The target is a protease inhibitor Inh/omp19 family protein from the Rhizobium/Agrobacterium group.

Target sequence: ASAPTTTAPMPGAEPGAMAANALDITKESMVGSWRVNGSCDMFLTLTNLGSGSRGGTRGCVGELTAMGSWEVAGKQVLLKDRSGNQLGSVYKTADNRFQGQTSTGQSISLSR

Starting antibody Fv, numbered sequentially along its heavy (H:) and light (L:) chains: VH: EVQLQQSGTVLARPGTSVKMSCKASGYTFTDHPIHWVKQRPGQGLEWIGSIKPKNGETNYKQKFKGKAKLTAVTSASTAYMEVNSLTNEDSAVYYCTRLAKYSDDSYWGQGTLVTVSA VL: DIQMTQTTSSLSASLGDRVTIGCRASQDIRYGVNWYQQKPDGAVRLLIYYAQFLASGVPSRFSGSGSGTHFSLTISNLEQEDIGTYFCHQLRNNRATFGSGTKLEIK

The predicted pose of the binder on its target:
Amino acid sequence: ASAPTTTAPMPGAEPGAMAANALDITKESMVGSWRVNGSCDMFLTLTNLGSGSRGGTRGCVGELTAMGSWEVAGKQVLLKDRSGNQLGSVYKTADNRFQGQTSTGQSISLSR
Amino acid sequence: EVQLQQSGTVLARPGTSVKMSCKASGYTFTDHPIHWVKQRPGQGLEWIGSIKPKNGETNYKQKFKGKAKLTAVTSASTAYMEVNSLTNEDSAVYYCTRLAKYSDDSYWGQGTLVTVSA
Amino acid sequence: DIQMTQTTSSLSASLGDRVTIGCRASQDIRYGVNWYQQKPDGAVRLLIYYAQFLASGVPSRFSGSGSGTHFSLTISNLEQEDIGTYFCHQLRNNRATFGSGTKLEIK
């Protein structure tokens, strides 16, 4: 019985969801533009979609090109496509600093 | 549906004051600031100031400090603007509005026409 | 406060034309520009928020672009209902500024 620990993440899991020391997030603090991996931009708005709040990226490559919605869930920001399929997640590491991964393990770093 | 209903046309004499109202419905009044905008005939939109109904916090464009006073009565879901020491330059349509920032939920009242004449 | 400048005060264009209306901010606002349309009867509506996002119910022939200090609104395939005055706008710390407006007429 104690072998099945509920805290162990799997590869591709949401590191922010399993980071017990992650900082609190408010939805208001996330709105606006963010620099992604130092190379492209992400936009988080408050427009309500059925899948979450509207967002998008500009100049990004890979899975993040499909990003179209987002949501704060606990201590994570979930990054989703327009239909609500999760593409990745990030957790807060400092003021205006977030870290995480896409569903395939590509690193995500948000700053501004 | 969100609505901002403004009070009716005002005819006023120079040197007097006018107080106009903006009644909000269809949303939680205390969740969103109300902005006020002036438009003189044939001119563009000029921001006057804003009020946060939750705590009464106001911001004014410098030229309107002391000229316009913004208040809100949360129990009535109504914002007010009083413009004092009226002159011909105050003859305008005045709008109350929720202005966009990071979403598309922006709404405008129908405007209150104020005419100042001797 | 941040100044928003629209140097073109009026435009005249034909149905079906593509028009572009410019706006400049006095300091870097990143993507923080919004565009409003005022119809001839005085009614005002949001067209574009945060530089590029189309507001609900606005036709896709409207688009916005730009960042930093230079922004534009483009109307493709101009229609009669597009008559009106177009204002750029910014909002920071509950303080707002409008451009002076660009009046669009259809000939």
């Amino acid at each position: 019985a104690s072998a099945p620990t509920t805290t162990a993440p799997m590869p591709g899991a949401e590191p922010g969801a399993m980071a017990a020391n992650a900082l609190d997030i408010t939805k208001e603090s996330m709105v606006g533009s963010w620099r992604v991996n130092g190379s492209c931009d992400m936009f988080l708005t408050l427009t309500n979609l059925g899948s979450g709040s509207r967002g998008g990226t500009r100049g990004c490559v890979g899975e993040l090109t499909a990003m179209g919605s987002w949501e704060v869930a606990g201590k994570q920001v979930l990054l989703k496509d327009r239909s609500g399929n999760q593409l990745g997640s990030v957790y807060k590491t400092a003021d205006n600093r977030f870290q995480g991964q896409t569903s395939t393990g590509q690193s995500i770093s948000l700053s501004r | 549906e969100v609505q901002l209903q403004q009070s009716g046309t005002v005819l006023a004499r120079p040197g007097t004051s006018v107080k106009m109202s903006c009644k909000a419905s269809g949303y939680t009044f205390t969740d969103h600031p109300i902005h006020w905008v002036k438009q003189r005939p044939g001119q563009g939109l000029e921001w006057i100031g804003s009020i946060k109904p939750k705590n009464g916090e106001t911001n004014y464009k410098q030229k309107f400090k002391g000229k316009a006073k913004l208040t809100a009565v949360t129990s009535a879901s109504t914002a007010y603007m009083e413009v004092n020491s009226l002159t011909n330059e105050d003859s305008a349509v005045y709008y109350c509005t929720r202005l966009a920032k990071y979403s598309d939920d922006s709404y405008w009242g129908q405007g209150t026409l104020v005419t100042v004449s001797a | 406060d941040i100044q928003m400048t629209q140097t073109t005060s009026s435009l005249s264009a034909s149905l079906g034309d593509r028009v572009t209306i410019g706006c400049r901010a006095s300091q870097d606002i990143r993507y923080g520009v919004n565009w409003y349309q005022q119809k001839p009867d005085g009614a005002v509506r949001l067209l574009i928020y945060y530089a590029q996002f189309l507001a609900s119910g606005v036709p896709s022939r409207f688009s916005g672009s730009g960042s930093g200090t230079h922004f534009s609104l483009t109307i493709s395939n101009l229609e009669q209902e597009d008559i009106g005055t177009y204002f750029c706008h910014q909002l920071r710390n509950n303080r707002a500024t409008f451009g002076s407006g660009t009046k669009l007429e259809i000939k």

All structures and binding effects here are computed, not measured.

## Step 1: L:Phe53

In CDR-L2, L:Phe53 rests against the target's Phe43, Thr45 and Arg54 (target residues carry no prefix). Does swapping L:phenylalanine 53 to arginine give better affinity than our baseline, the starting design?

No, predicted affinity is far poorer, and the model finds no reliable binding position. Arginine probably packs less well than the ring and brings positive charge near Arg54.

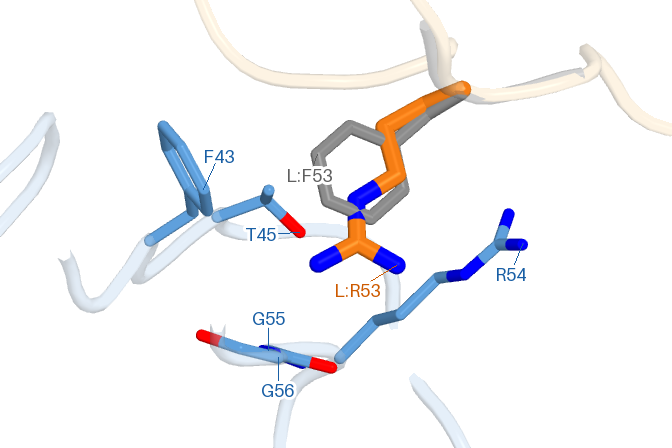
L:Phe53 to arginine, overlaid on the earlier pose near Phe43, Thr45 and Arg54, with the old side chain gray, the new one orange and target residues blue. Each close-up shows one of several predicted models, with close polar atoms joined by dashes; a bond that most other predictions lack is treated as absent in the text.

## Step 2: L:Tyr49 and L:Tyr50

The framework residue L:Tyr49 touches Thr45 and hydrogen-bonds to Thr47. L:Tyr50 covers Gly32, Ser33 and Phe43, with hydrogen bonds to Ser33. Are L:tyrosine 49 to arginine and L:tyrosine 50 to glutamine together expected to enhance or reduce affinity?

They are expected to reduce it sharply, leaving the complex uncertain. Flexible polar chains may be poor substitutes for two broad rings, though we cannot apportion the blame.

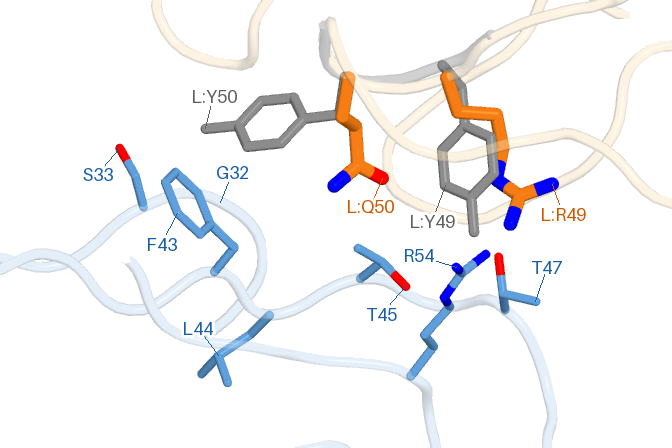
L:Arg49 and L:Gln50, overlaid on the earlier pose near Ser33, Phe43, Thr45 and Thr47.

## Step 3: L:Gln52

L:Gln52, in CDR-L2, only grazes Phe43 and Arg58. Would swapping L:glutamine 52 to phenylalanine improve our hit?

Yes, a large predicted improvement, and this becomes the baseline. The new ring packs against both residues, although L:Tyr50 loses its packing and one hydrogen bond at Ser33. An aromatic face plausibly suits both Phe43's ring and Arg58's flat, charged tip.

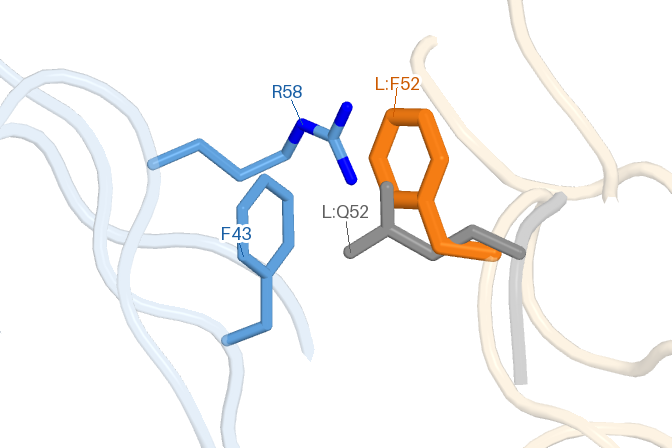
L:Gln52 to phenylalanine, beside Phe43 and Arg58.

## Step 4: L:Phe53

L:Phe53 now touches Gly55 as well as Phe43, Thr45 and Arg54. Would L:phenylalanine 53 to glutamate make the binder better?

Probably not; it looks far worse, with no dependable pose. A negative charge might complement Arg54, yet both charges have now fared badly here, suggesting that the ring's packing is what matters.

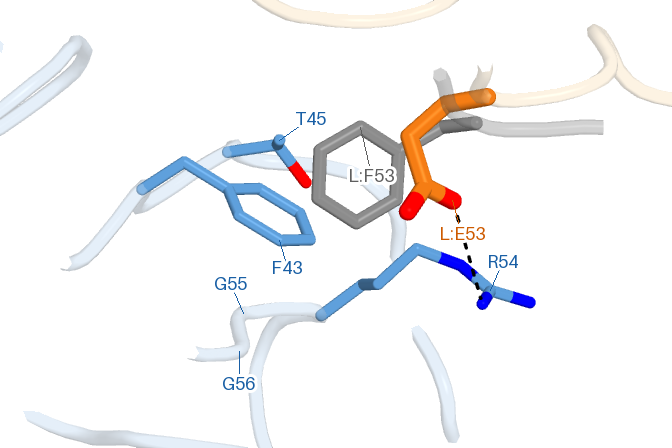
L:Phe53 to glutamate, beside Phe43, Thr45, Arg54 and Gly55.

## Step 5: H:Ala100 and L:Ala96

These alanines, in CDR-H3 and CDR-L3, make no lasting contact with the target. Weaker or stronger: the binder with H:alanine 100 to serine and L:alanine 96 to serine?

Stronger, by prediction, so both swaps join the baseline. Neither serine settles against the target, so contacts do not explain the gain, and we cannot tell which swap supplies it.

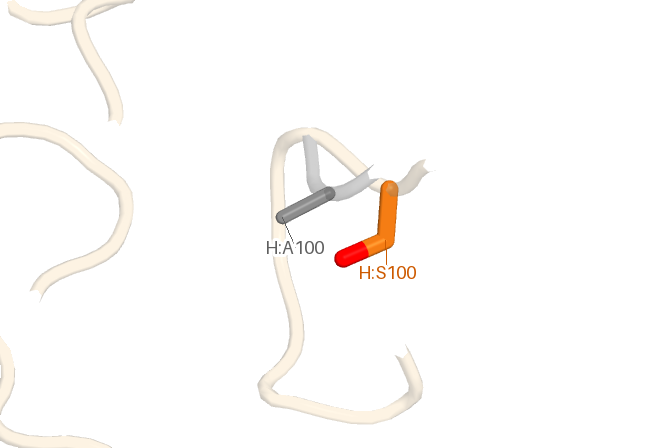
H:Ala100 to serine, with no target residue close enough to draw.

## Step 6: L:Phe53 and L:Leu54

Next to L:Phe53 and its patch around Phe43, L:Leu54 makes a backbone hydrogen bond to Arg54. Do L:phenylalanine 53 to proline and L:leucine 54 to tyrosine give better affinity than the baseline?

No, computed affinity is far poorer, and the binder's placement becomes doubtful. Proline removes the aromatic ring and may distort the loop; the tyrosine's own effect stays unknown.

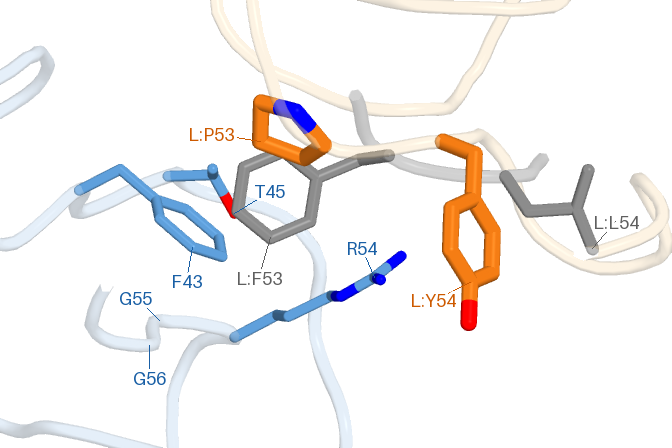
L:Pro53 and L:Tyr54, beside Phe43, Thr45 and Arg54.

## Step 7: H:Ser103 and L:Tyr31

H:Ser103, in CDR-H3, touches Leu46, while L:Tyr31, in CDR-L1, lies against Ser33 and Phe43. Should we expect H:serine 103 to leucine with L:tyrosine 31 to asparagine to enhance or reduce affinity?

We should expect a steep reduction, and no convincing complex emerges. Leucine may crowd its site, asparagine may cover too little of Phe43, or both.

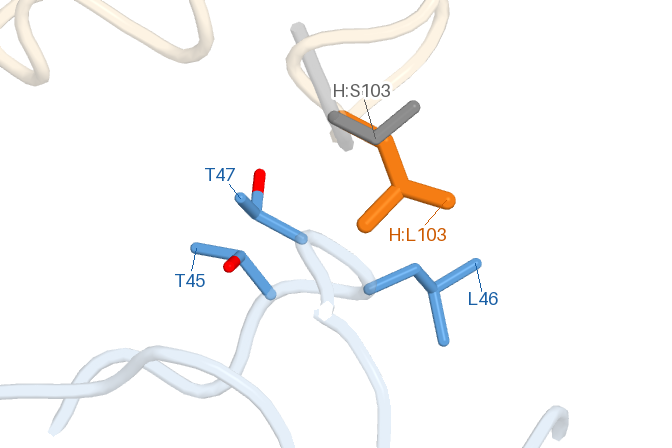
H:Ser103 to leucine, overlaid on the earlier pose near Thr45, Leu46 and Thr47.

## Step 8: L:Arg30 and L:Phe52

L:Arg30, in CDR-L1, hydrogen-bonds to Ser33, and L:Phe52 leans on Phe43 and Arg58. Would trading the baseline for L:arginine 30 to glycine and L:phenylalanine 52 to leucine improve our hit?

No, the prediction is a setback. Leucine keeps both contacts, but glycine makes no steady one. The missing hydrogen bond, a looser loop or the lost aromatic face could each contribute.

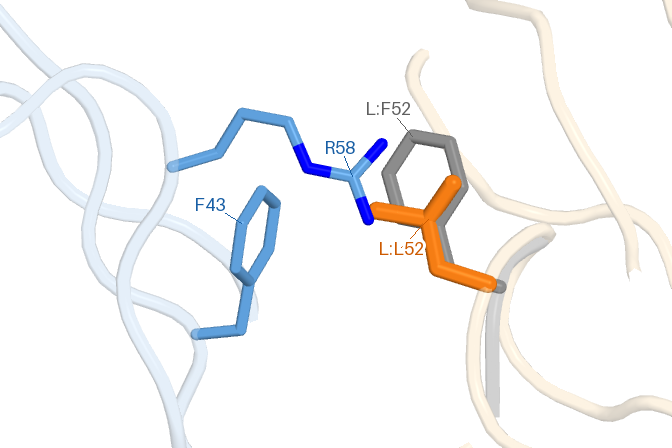
L:Phe52 to leucine, beside Phe43 and Arg58.

## Step 9: H:Tyr102

H:Tyr102, in CDR-H3, packs against Val31, Gly32 and Leu46, and its backbone hydrogen-bonds to that of Leu46. Would H:tyrosine 102 to threonine make the binder better?

Probably not; it looks much worse, and the pose is no longer trustworthy. Threonine could in principle keep the backbone bond, so the likely loss is the large ring lying over Val31 and Gly32.

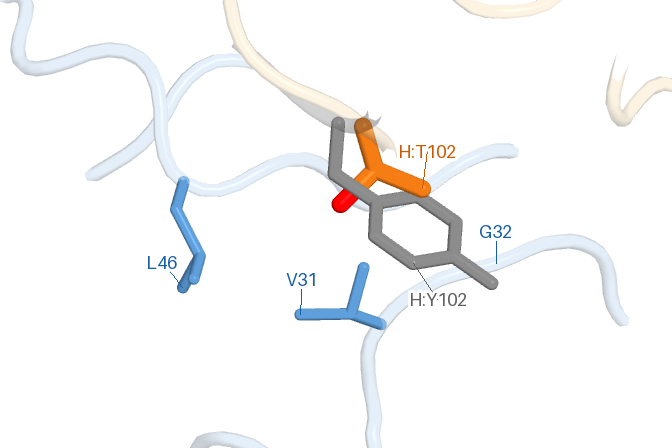
H:Tyr102 to threonine, beside Val31, Gly32 and Leu46.

## Step 10: H:Asp104

Further along CDR-H3, H:Asp104 makes a backbone hydrogen bond to Thr47. Is the binder weaker or stronger with H:aspartate 104 to glutamate?

Neither; predicted binding is about equal, and the baseline keeps aspartate. Glutamate preserves the bond and adds packing against Thr47. A bond made through the backbone presumably cares little about one extra side-chain carbon.

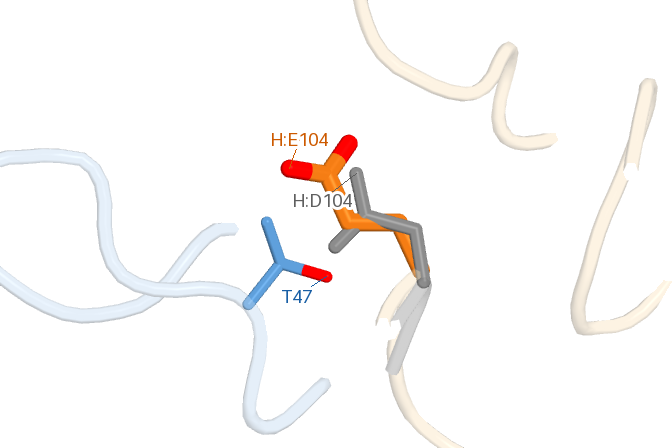
H:Asp104 to glutamate, beside Thr47.

## Step 11: L:Tyr31

Recall that L:Tyr31 covers Ser33 and Phe43. Does L:tyrosine 31 to proline give better affinity than the baseline?

No, modelled affinity is far poorer. Proline reaches Phe43 but not Ser33, and neighboring L:Arg30 loses its hydrogen bond to Ser33. The small, rigid residue probably both covers less surface and shifts the loop.

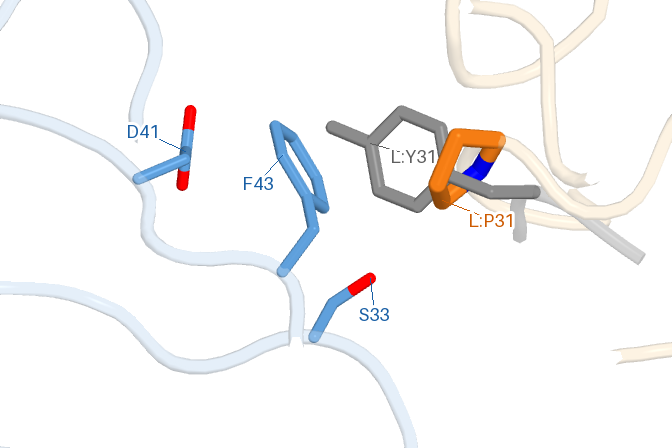
L:Tyr31 to proline, beside Ser33, Asp41 and Phe43.

## Step 12: H:Tyr102 and L:Phe53

H:Tyr102 spans Val31, Gly32 and Leu46, while L:Phe53 covers Phe43, Thr45, Arg54 and Gly55. Are H:tyrosine 102 to arginine and L:phenylalanine 53 to alanine expected to enhance or reduce affinity?

They are expected to reduce it greatly, and the model cannot place the binder with confidence. Each ring has already proved sensitive alone, so either loss might suffice.

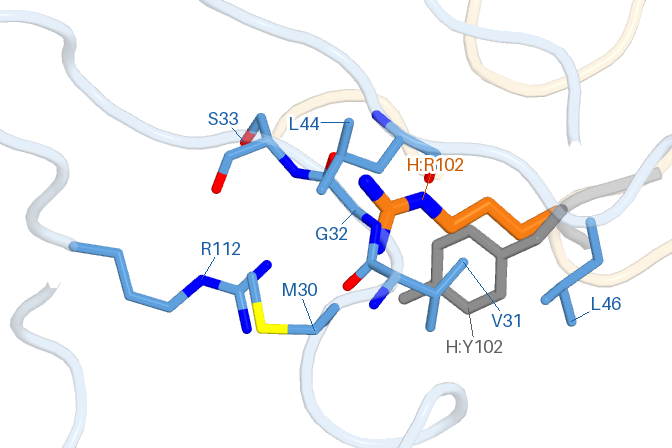
H:Tyr102 to arginine, overlaid on the earlier pose near Val31, Gly32 and Leu46.

## Step 13: L:Arg30, L:Tyr31 and L:Tyr50

All three meet Ser33: L:Arg30 by a hydrogen bond, L:Tyr31 by packing, and L:Tyr50 by bonding to its backbone. Both rings touch Phe43, and L:Tyr50 also touches Gly32. Would L:arginine 30 to glutamine, L:tyrosine 31 to lysine and L:tyrosine 50 to leucine improve our hit?

No, they bring a large predicted setback and no settled pose. Stripping two rings from around Phe43 is a plausible cause, but no swap is isolated.

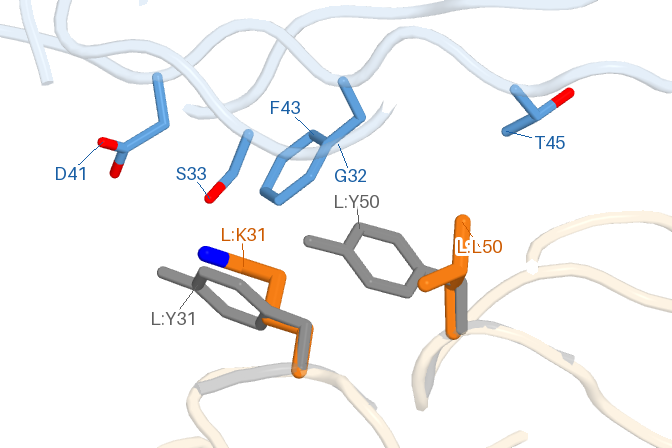
L:Lys31 and L:Leu50, overlaid on the earlier pose near Gly32, Ser33 and Phe43.

## Step 14: L:Tyr31, L:Tyr50 and L:Leu54

Take the same two tyrosines around Ser33 and Phe43, along with L:Leu54, whose backbone bonds to Arg54. Would L:tyrosine 31 to phenylalanine, L:tyrosine 50 to phenylalanine and L:leucine 54 to glutamate make the binder better?

Probably, yes; the prediction improves, and all three enter the baseline. L:Phe31 adds packing against Asp41. L:Phe50 gives up its hydrogen bond but adds packing against Ser33 and Thr45. L:Glu54 keeps the backbone bond and forms a salt bridge with Arg54. Elsewhere, H:Asp104 gains packing on Thr47 and H:Tyr102 loses it on Leu46. The hydroxyls seem dispensable when the rings remain, and the charge pair may help, but the credit belongs to the set.

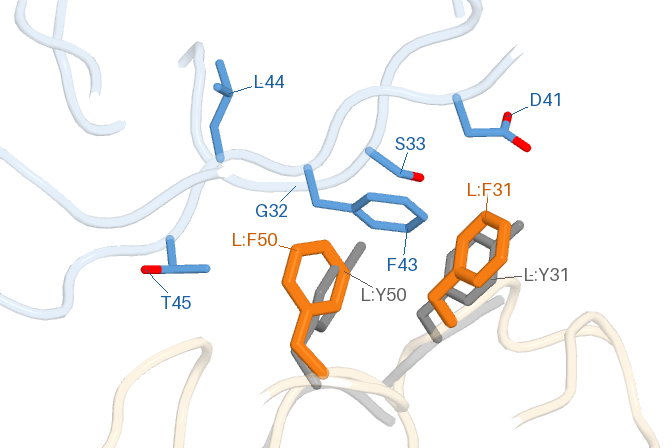
L:Tyr31 and L:Tyr50 to phenylalanine, beside Ser33, Asp41, Phe43 and Thr45.

## Step 15: H:Tyr102 and H:Asp104

H:Tyr102 covers Val31 and Gly32 and bonds to Leu46, while H:Asp104 holds Thr47. Weaker or stronger: the binder with H:tyrosine 102 to aspartate and H:aspartate 104 to serine?

Much weaker, as modelled. Both backbone bonds survive and H:Ser104 still packs against Thr47, but H:Asp102 misses Gly32, and L:Phe50 loses Ser33. Suspicion falls mainly on the missing ring, as in step 9.

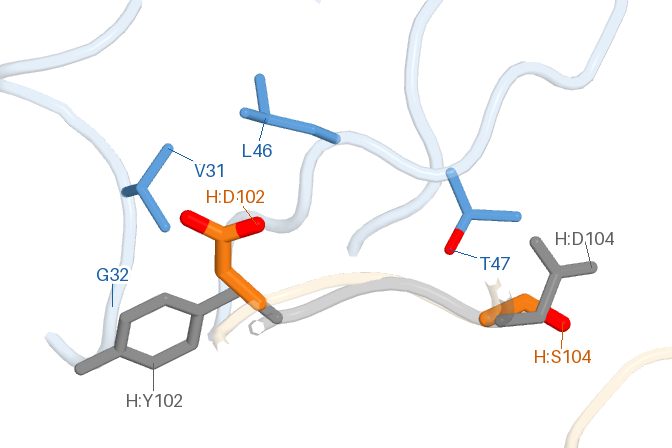
H:Asp102 and H:Ser104, beside Val31, Gly32, Leu46 and Thr47.

## Step 16: H:Tyr102 and H:Ser103

Beside H:Tyr102 and its hold on Val31 and Gly32, H:Ser103 rests on Leu46. Do H:tyrosine 102 to leucine and H:serine 103 to alanine give better affinity than the baseline?

No, predicted affinity is far poorer. Alanine still touches Leu46, and leucine keeps Val31 and the backbone bond but loses Gly32. Being hydrophobic appears insufficient; a flat ring may fit better over glycine's exposed backbone, though the alanine could also contribute.

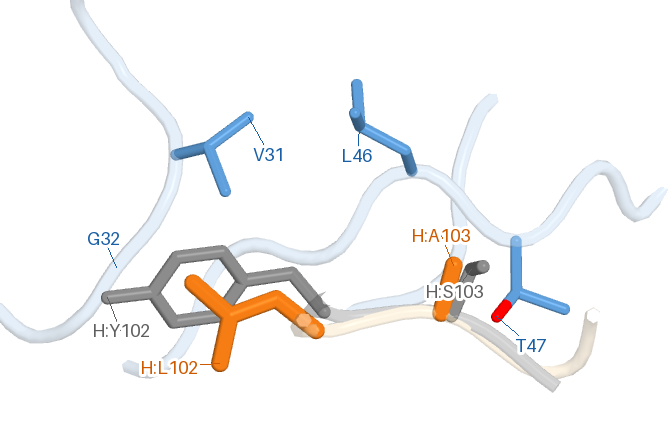
H:Leu102 and H:Ala103, beside Val31, Gly32 and Leu46.

## Step 17: H:Ser103

H:Ser103 packs against Leu46, between two residues that make backbone bonds to the target. Is H:serine 103 to glycine expected to enhance or reduce affinity?

It is expected to reduce it. Glycine loses Leu46 and only brushes Thr47. Having no side chain probably costs packing and may loosen the loop.

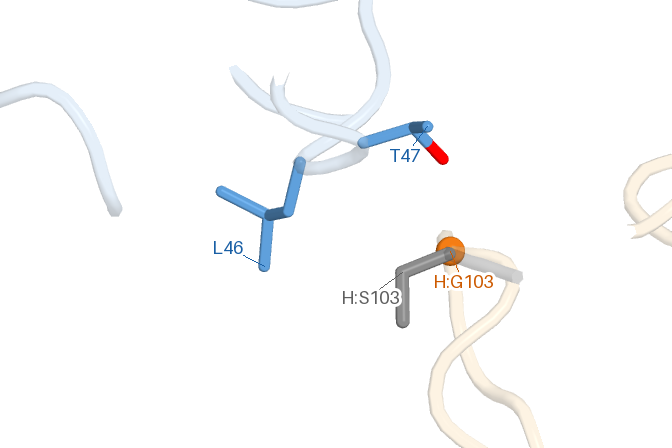
H:Ser103 to glycine, beside Leu46 and Thr47.

## What the target wants

The best design is the baseline from step 14, carrying H:Ser100, L:Phe31, L:Phe50, L:Phe52, L:Glu54 and L:Ser96. It is predicted to bind far better than the start, with a confidently modelled interface.

Its sequence: VH: EVQLQQSGTVLARPGTSVKMSCKASGYTFTDHPIHWVKQRPGQGLEWIGSIKPKNGETNYKQKFKGKAKLTAVTSASTAYMEVNSLTNEDSAVYYCTRLSKYSDDSYWGQGTLVTVSA VL: DIQMTQTTSSLSASLGDRVTIGCRASQDIRFGVNWYQQKPDGAVRLLIYFAFFEASGVPSRFSGSGSGTHFSLTISNLEQEDIGTYFCHQLRNNRSTFGSGTKLEIK

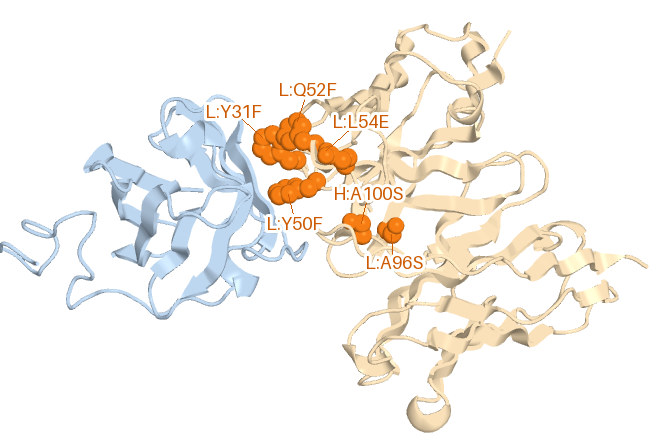
The whole final complex, with the target pale blue, the binder pale orange and side chains that differ from the start as orange spheres.

The predictions favor aromatic rings at L:31, L:50, L:52 and L:53, gathered around Phe43 on the target's strands. Phenylalanine serves at all four. At the edges, they favor keeping L:Arg30 for Ser33, L:Tyr49 for Thr45 and Thr47, and L:Glu54 opposite Arg54, although none is tested alone.

Against the target's loops, they favor tyrosine at H:102 over Val31 and Gly32, a small side chain such as serine at H:103 against Leu46, and backbone bonds to Leu46 and Thr47. Aspartate and glutamate do equally well at H:104. The serines at H:100 and L:96 help as a pair, for unexplained reasons.

They disfavor charge at L:53, proline at L:31, glycine at H:103 and, above all, trading the interface rings for non-aromatic side chains, even when the backbone bonds survive.